The target is a putative restriction endonuclease domain-containing protein from Hymenobacter.

Target sequence: MGQSVFQTEPTASISPAEYLRLEREAEQKHEYFDGEIRAMAGAGYVHNLICANLTGELYSQLRGKSCTVVGSDQRLQILSGSAYVYPDLTVVCGPPAFNEEKTFDTLLNPTLLVEVLSPSTANNDRGEKFMFYRQIPSLQQYLILASQSIHAELYTRDELGRWVLTETRDLSAVLDLSSIGCQVPLTEVYAGVGL

Starting nanobody, numbered sequentially along the chain: EVQLVESGGGLVQPGGSLRLSCAASDYLSSLRYVGWYRQAPGKGREFVAAIYYNGNTLYADSVKGRFTISRDNSKNTVYLQMNSLRAEDTAVYYCAAVVLSNPNDAYWGQGTQVTVSS

The two are predicted to dock like this:
């Protein structure tokens, strides 16, 4: 028996509607978590190269199929507005589900999410963000990639709703992105990175 | 291959109700999810609601509280109960599904018209 406890924040909290209004006018991206707005810093070259390598590999494998990969400018809505995030990569299988927006599409139904770590974000991506991501009904896999070493952590939702971690530090390994029908060699992910 | 057939559309006054059905040619247990999308004239296709293999549901904000998605596994049918209908809900409603064992295959029905007018 699951129970969600909703708490009303004091006047200092920002509502989902106010966040969206401010975000549509902002020059930088901000994430939102339960009333708090958090600015996003720019990413370094290595982080961006890993994202580009994975995007290219997934695009190649997904051409002509019903799954689509999109980059970090795609906003997601979680738990009816409890969080708004911009993951490094998002894959959607089947038709995408968006809320109605006046200026931006806000995605509801990711199948796979990817975060590429920096030293400053590692604990958050494994902790707080994953707590929200686990509650996305459509999400089947969550992939965390290190940027300063060869390391992949892949969380997969099983048939009983449990999240099973598979990890590797071996460059010769192949990631089983079964939720989107892709097999991705780490050599492709880390190509040109110098690790 | 999965075939999806929508039914239950029609003409209704604002504030009224309709129930759409999406009958699948295969067991619902073989589908990752079944979703409803709609397309108004001159507009793109937009998401309405979905129900996933494990029973979890997802709704667009514009319909939350007014529409309810549900399923009957014994009839291989997914339903969309639409209450408090508005003129803005006028559209062709399509169901879509993704196969559980092969996420790269998506299937669409042919659609059913919903018209909300006074």
């Amino acid at each position: 028996m699951g129970q969600s406890v909703f708490q009303t924040e004091p006047t200092a909290s920002i509502s989902p509607a106010e966040y969206l209004r401010l975000e549509r006018e902002a020059e930088q991206k901000h994430e939102y978590f339960d009333g708090e707005i958090r600015a996003m810093a720019g990413a370094g070259y290595v982080h961006n190269l890993i994202c580009a390598n994975l995007t290219g590999e997934l695009y190649s494998q997904l051409r002509g199929k019903s799954c689509t990969v999109v980059g970090s400018d795609q906003r997601l809505q979680i738990l009816s507005g409890s969080a708004y995030v911009y993951p490094d990569l998002t894959v959607v299988c089947g038709p995408p589900a968006f809320n109605e927006e006046k200026t931006f599409d806000t995605l509801l139904n990711p199948t796979l999410l990817v975060e590429v770590l920096s030293p400053s974000t590692a604990n958050n991506d494994r902790g707080e963000k994953f707590m929200f991501y686990r509650q996305i009904p459509s999400l089947q896999q969550y992939l965390i990639l290190a940027s300063q070493s060869i390391h992949a952590e892949l969380y997969t939702r099983d048939e009983l709703g449990r999240w099973v971690l598979t990890e590797t530090r071996d460059l010769s390994a192949v990631l089983d992105l079964s939720s989107i029908g892709c097999q991705v060699p780490l050599t492709e992910v880390y190509a040109g990175v110098g690790l | 291959e999965v075939q999806l057939v929508e039914s239950g559309g029609g003409l209704v006054q604002p504030g009224g109700s309709l129930r759409l059905s999406c009958a699948a040619s295969d067991y619902l247990s073989s589908l990752r999810y079944v979703g409803w999308y709609r397309q108004a004239p001159g507009k793109g296709r937009e998401f309405v609601a979905a129900i996933y293999y494990n029973g979890n549901t997802l709704y667009a904000d514009s319909v939350k509280g007014r529409f309810t998605i549900s399923r009957d596994n014994s009839k291989n049918t997914v339903y969309l109960q639409m209450n408090s209908l508005r003129a803005e809900d006028t559209a062709v409603y399509y169901c879509a599904a993704v196969v559980l064992s092969n996420p790269n295959d998506a299937y669409w029905g042919q659609g059913t018209q919903v018209t909300v007018s006074s």

All structures and binding effects described here are predicted by computer, not measured in a lab.

## Mutant 1: Y52R/N54F

In the binder's CDR2, Tyr52 rests against target Pro137 and Ser138, while Asn54 grazes target Arg157. What happens when they become arginine and phenylalanine?

Prediction: The mutant scores far below the starting design. It cannot be placed reliably on the target, so there are no contacts to show which mutation is responsible.

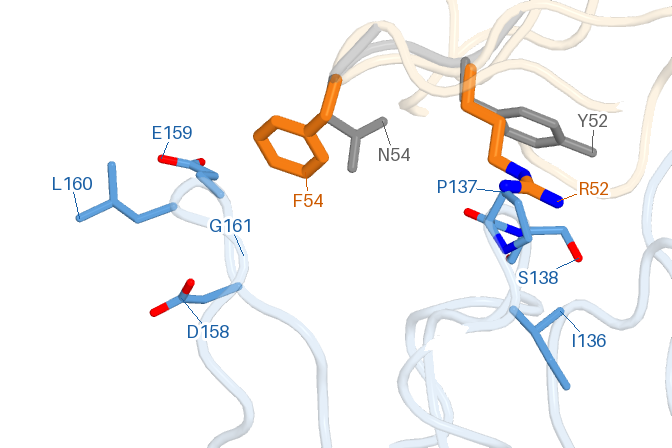
Y52R/N54F overlaid on the earlier pose near target Pro137, Ser138 and Glu159, with old side chains gray, new ones orange and target residues blue. The close-ups each come from a single predicted structure, whose polar contacts are dashed; the text counts only contacts that most of the models share.

## Mutant 2: D105N

Asp105 in CDR3 only brushes target Ser66. Does removing its charge matter?

Prediction: The modelled interface is essentially unchanged, and the mutation is not kept. Asparagine makes the same faint contact, suggesting that the charge counts for little here.

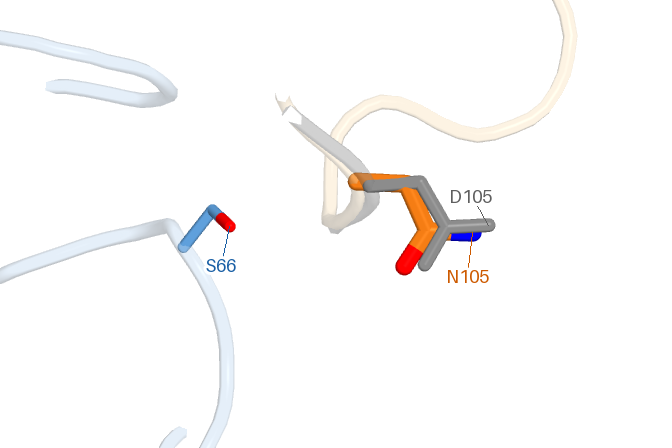
D105N beside target Ser66.

## Mutant 3: Y52W/V98M

Binder Tyr52 lies on target Pro137 and Ser138, and Val98 in CDR3 just reaches target Cys93 and Gly94. What do larger side chains do at both sites?

Prediction: The modelled interface deteriorates. Trp52 keeps the old partners and adds target Asn109, while Met98 settles against Cys93 and Gly94. The extra packing does not explain the loss, but it shows that more contact need not mean a better design.

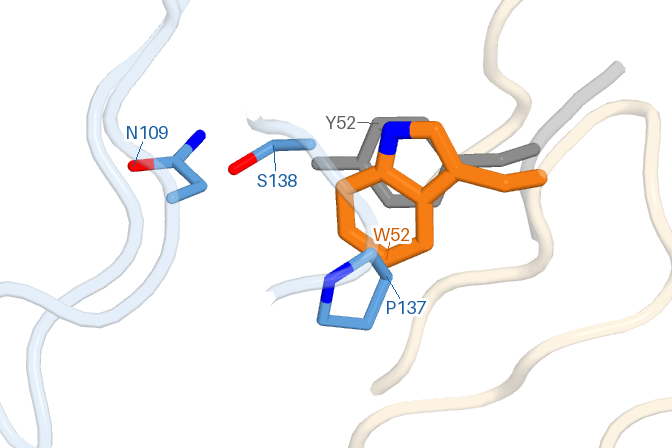
Y52W with target Asn109, Pro137 and Ser138.

## Mutant 4: L58F

Leu58 in CDR2 sits against target Leu108 and Asn109. How does an aromatic ring fare in its place?

Prediction: This single mutation scores far below the starting design, leaving no dependable binding pose. Both side chains are hydrophobic, so shape is the likely problem: a broad, rigid ring may not fit where leucine does.

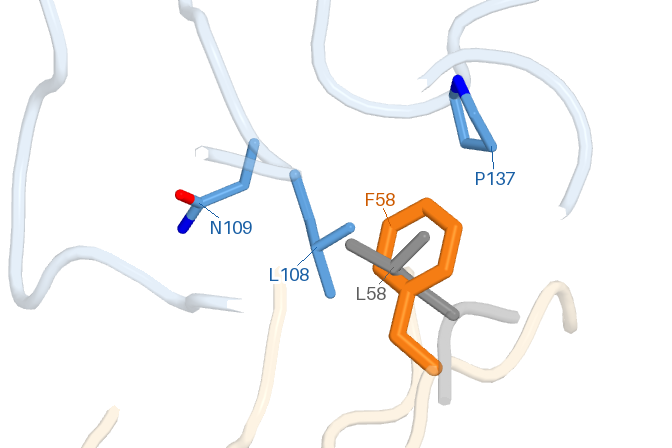
L58F with target Leu108, Asn109 and Pro137.

## Mutant 5: N56S/V99R/N104L

Binder Asn56 contacts target Pro137, and binder Val99 has no consistent partner. Asn104 in CDR3 leans on target Lys65 and hydrogen-bonds to Ser66 and the backbone of Ile180. What comes of changing all three?

Prediction: The trio scores below the starting design. Ser56 still meets Pro137, Arg99 finds no stable partner, and binder Glu46 picks up target Glu101. Leu104 keeps the Lys65 and Ser66 contacts and adds target Cys67, but its nonpolar side chain cannot bond to Ile180. That loss is a plausible cause, though it is not tested alone.

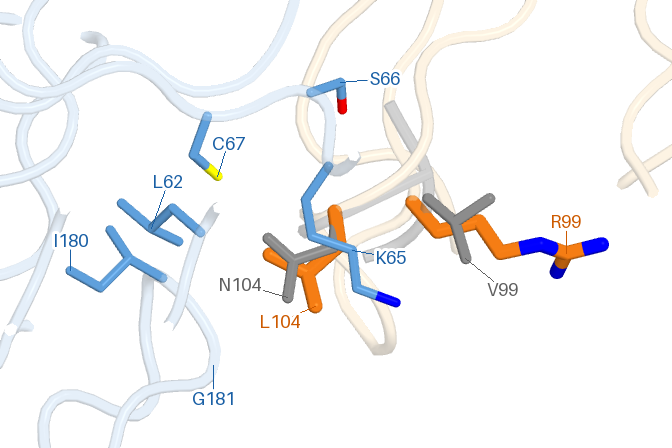
N104L and V99R, with target Lys65, Ser66, Cys67 and Ile180.

## Mutant 6: N56R/L58F

Binder Asn56 touches target Pro137, and binder Leu58 touches target Leu108 and Asn109. Does phenylalanine at 58 behave differently with an arginine nearby?

Prediction: The modelled interface deteriorates sharply, and no trustworthy pose emerges. L58F did the same alone and could account for the result, so we learn little about Arg56.

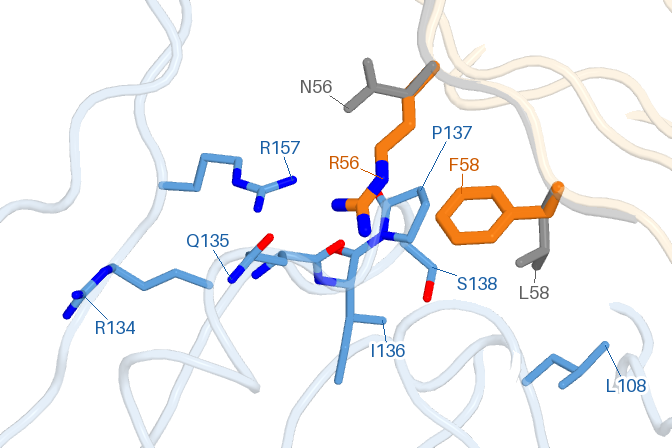
N56R/L58F overlaid on the earlier pose, with target Leu108, Arg134, Pro137 and Arg157.

## Mutant 7: Y52H/V98I/P103E

Binder Tyr52 covers target Pro137 and Ser138. In CDR3, Val98 skims target Cys93 and Gly94, and Pro103 rests on target Ser179 and Ile180. How do histidine, isoleucine and glutamate compare?

Prediction: Together they score far below the starting design, with the binder's placement uncertain. Trading a rigid proline for a charged residue beside Ile180 may be costly, but the other mutations could also contribute.

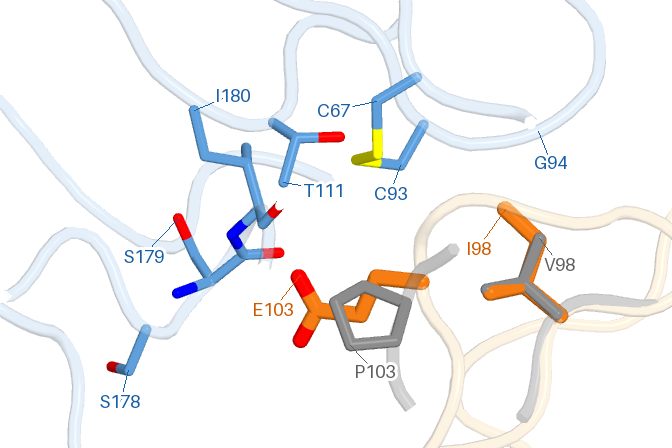
P103E and V98I overlaid on the earlier pose, with target Cys93, Gly94, Ser179 and Ile180.

## Mutant 8: T57W

Thr57 in CDR2 makes glancing contact with target Pro137. What does a much larger side chain do here?

Prediction: It scores about level with the starting design and is set aside. Tryptophan also only grazes Pro137, so its bulk probably points away from the target.

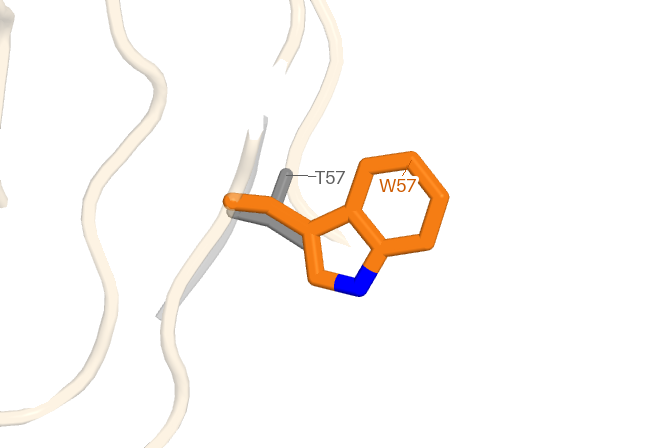
T57W, with no target residue close enough to be drawn.

## Mutant 9: R32S/L58N/N104G

Arg32 in CDR1 lies along target Gln140 and hydrogen-bonds to the Ser179 backbone. Binder Leu58 meets target Leu108 and Asn109, while binder Asn104 engages target Lys65, Ser66 and Ile180. What if all three become smaller?

Prediction: The modelled interface deteriorates severely, and the pose is no longer reliable. Stripping packing and hydrogen-bonding groups from three loops at once is the likely reason, although their shares cannot be separated.

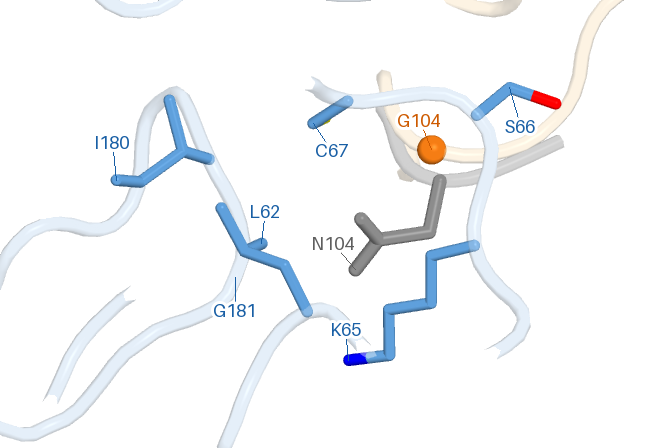
N104G with target Lys65, Ser66, Cys67 and Ile180.

## Mutant 10: L100R

Leu100 in CDR3 has no lasting contact with the target. Does a long, positively charged side chain make a difference?

Prediction: The mutant scores above the starting design and becomes the current lead. Arg100 forms a salt bridge with target Glu159, and that pairing of opposite charges probably explains the gain.

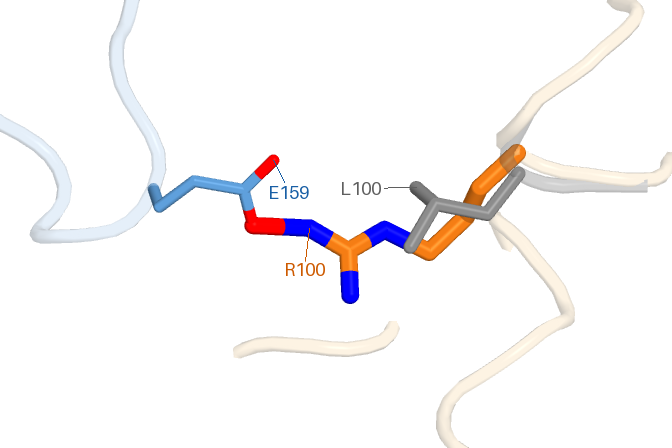
L100R with target Glu159.

## Mutant 11: Y33L/P103A/D105E

Tyr33 in CDR1 lightly touches target Cys93, Gly94 and Pro95. In CDR3, Pro103 sits on target Ser179 and Ile180, and Asp105 brushes target Ser66. How does the current lead respond to replacing them?

Prediction: The modelled interface deteriorates, so the mutations are dropped. Leu33 has no stable contact, Glu105 still brushes Ser66, and Ala103 merely grazes target Lys65 and Ser66. Binder Arg32 also loses its hydrogen bond to Ser179. Proline may help hold CDR3 against this patch, though no mutant isolates it.

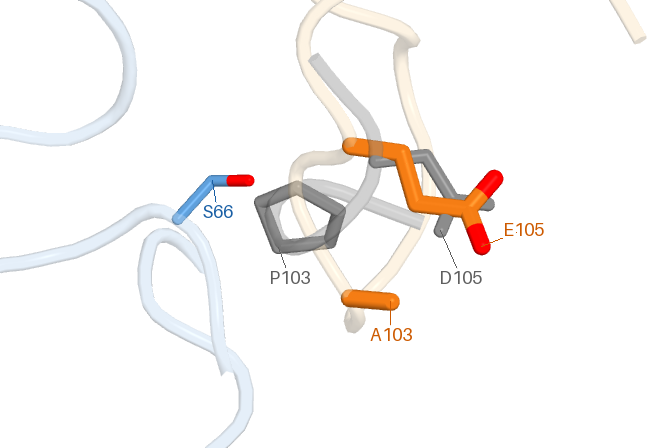
P103A and D105E near target Ser66, with the old binder overlaid on the new pose.

## Mutant 12: Y33F/N56S

Binder Tyr33 skims target Cys93, Gly94 and Pro95, and binder Asn56 rests on target Pro137. What follows from removing the tyrosine's hydroxyl and shortening the asparagine to serine?

Prediction: The modelled interface improves, and both mutations join L100R in the current lead. Phe33 lightly touches Cys93 and Pro95, while Ser56 stays on Pro137. Such similar contacts explain neither the gain nor which mutation supplies it.

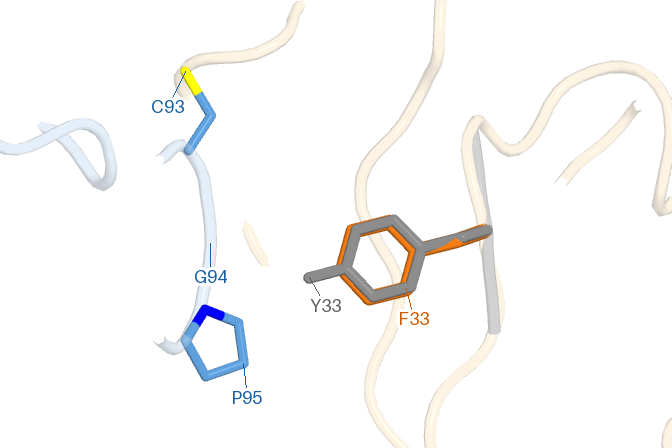
Y33F with target Cys93, Gly94 and Pro95.

## Mutant 13: Y53H/D105W

Tyr53 in CDR2 just reaches target Gln140, Asp158 and Glu159. Binder Asp105 now hydrogen-bonds to target Ser66 through its own backbone. What do histidine and tryptophan change?

Prediction: The mutant roughly ties with the current lead and is not carried forward. His53 has no consistent partner, Trp105 keeps the backbone bond, and binder Ala106 gains one to Ser66. A contact made through the backbone may be why position 105 accepts such different side chains.

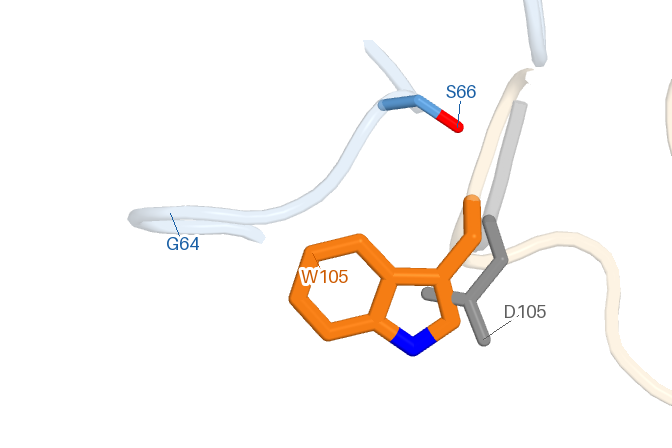
D105W with target Gly64 and Ser66.

## Mutant 14: N54T/N102D/N104Q

In the current lead, Asn54 and Asn102 have no stable partners. Binder Asn104 contacts target Lys65 and hydrogen-bonds to Ser66 and the Ile180 backbone. What happens when these asparagines are exchanged?

Prediction: This mutant scores above the current lead and replaces it. Thr54 and Asp102 still lack stable contacts. Gln104 nestles against target Leu62, Lys65, Cys67 and Gly181, keeps the backbone pairing with Ser66, and hydrogen-bonds to the backbones of both Ile180 and Gly181. Elsewhere, binder Tyr53 gains hydrogen bonds to target Gln140 and Asp158, while binder Pro103 loses contact with target Cys93.

Glutamine's longer reach is an appealing explanation, since it adds packing while keeping the amide that leucine lacked. Still, the three mutations are only tested together.

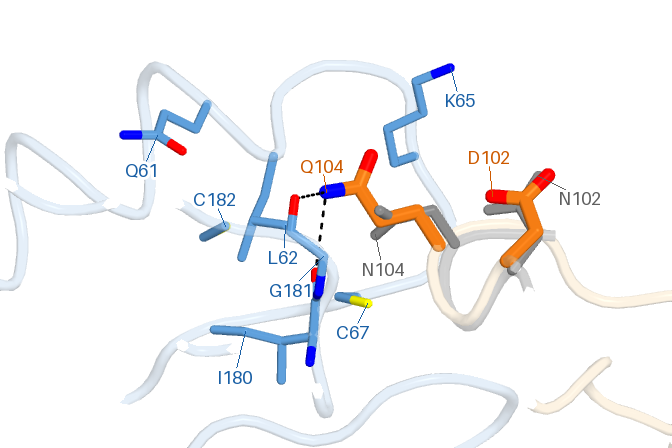
N104Q and N102D, with target Leu62, Lys65, Cys67, Ile180 and Gly181.

## Mutant 15: Y53S

Binder Tyr53 now lies against target Gln140 and Glu159, hydrogen-bonding to Gln140 and the Asp158 backbone. What is the effect of trimming it to serine?

Prediction: The mutant scores about the same as the current lead, which stays in place. Ser53 holds none of those contacts, suggesting that they contribute less than their appearance implies.

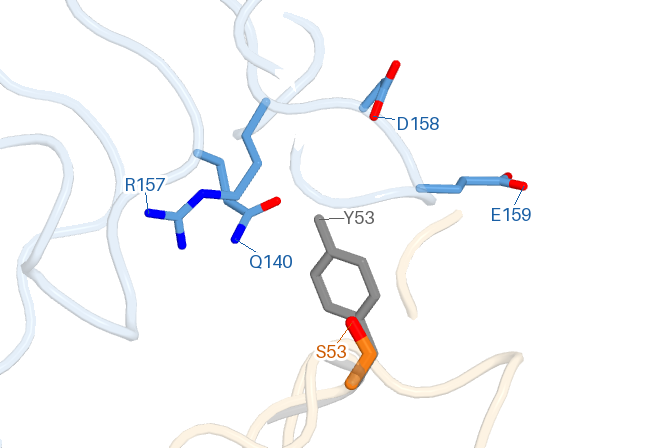
Y53S with target Gln140, Arg157, Asp158 and Glu159.

## What this target wants

The best design is mutant 14, which carries Y33F/N54T/N56S/L100R/N102D/N104Q. It scores far above the starting nanobody, and its interface is predicted with confidence.

Final sequence: EVQLVESGGGLVQPGGSLRLSCAASDYLSSLRFVGWYRQAPGKGREFVAAIYYTGSTLYADSVKGRFTISRDNSKNTVYLQMNSLRAEDTAVYYCAAVVRSDPQDAYWGQGTQVTVSS

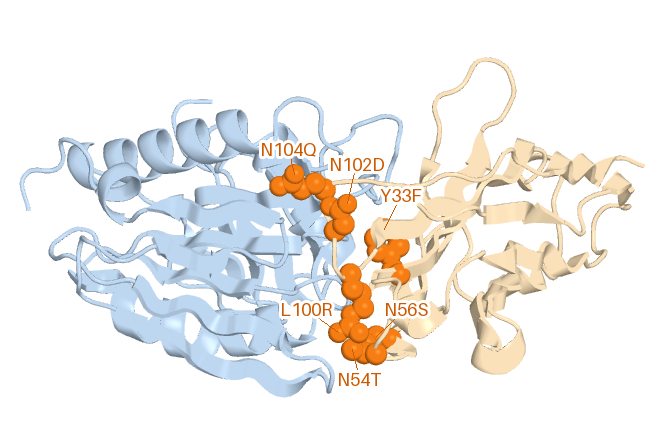
The final complex, with the target pale blue, the binder pale orange and side chains that differ from the start as orange spheres.

In CDR3, the predictions favor a long, polar side chain such as glutamine at 104, reaching the backbones of target Ile180 and Gly181 while its own backbone pairs with Ser66. They also favor arginine at 100, although its salt bridge to target Glu159 is not among the final model's contacts. Binder Pro103 and Arg32, both beside target Ser179, look worth keeping, on evidence from combined mutations only.

In CDR2, the predictions favor leucine at 58 against target Leu108, and tyrosine at 52 against target Pro137 and Ser138. Serine at 56 is favored in combination with phenylalanine at 33 in CDR1. The binder's framework supplies contacts that no mutant tests: Tyr37 and Trp108 on target Pro95, Phe47 on target Ala97 and Leu108, and hydrogen bonds from Asp61 and Lys64 to target Asn99 and Ser80, respectively.

Binder positions 53, 57 and 105 appear tolerant. The predictions argue most directly against phenylalanine at 58 and, more tentatively, against replacing Tyr52 or Pro103 or giving up the amide at 104.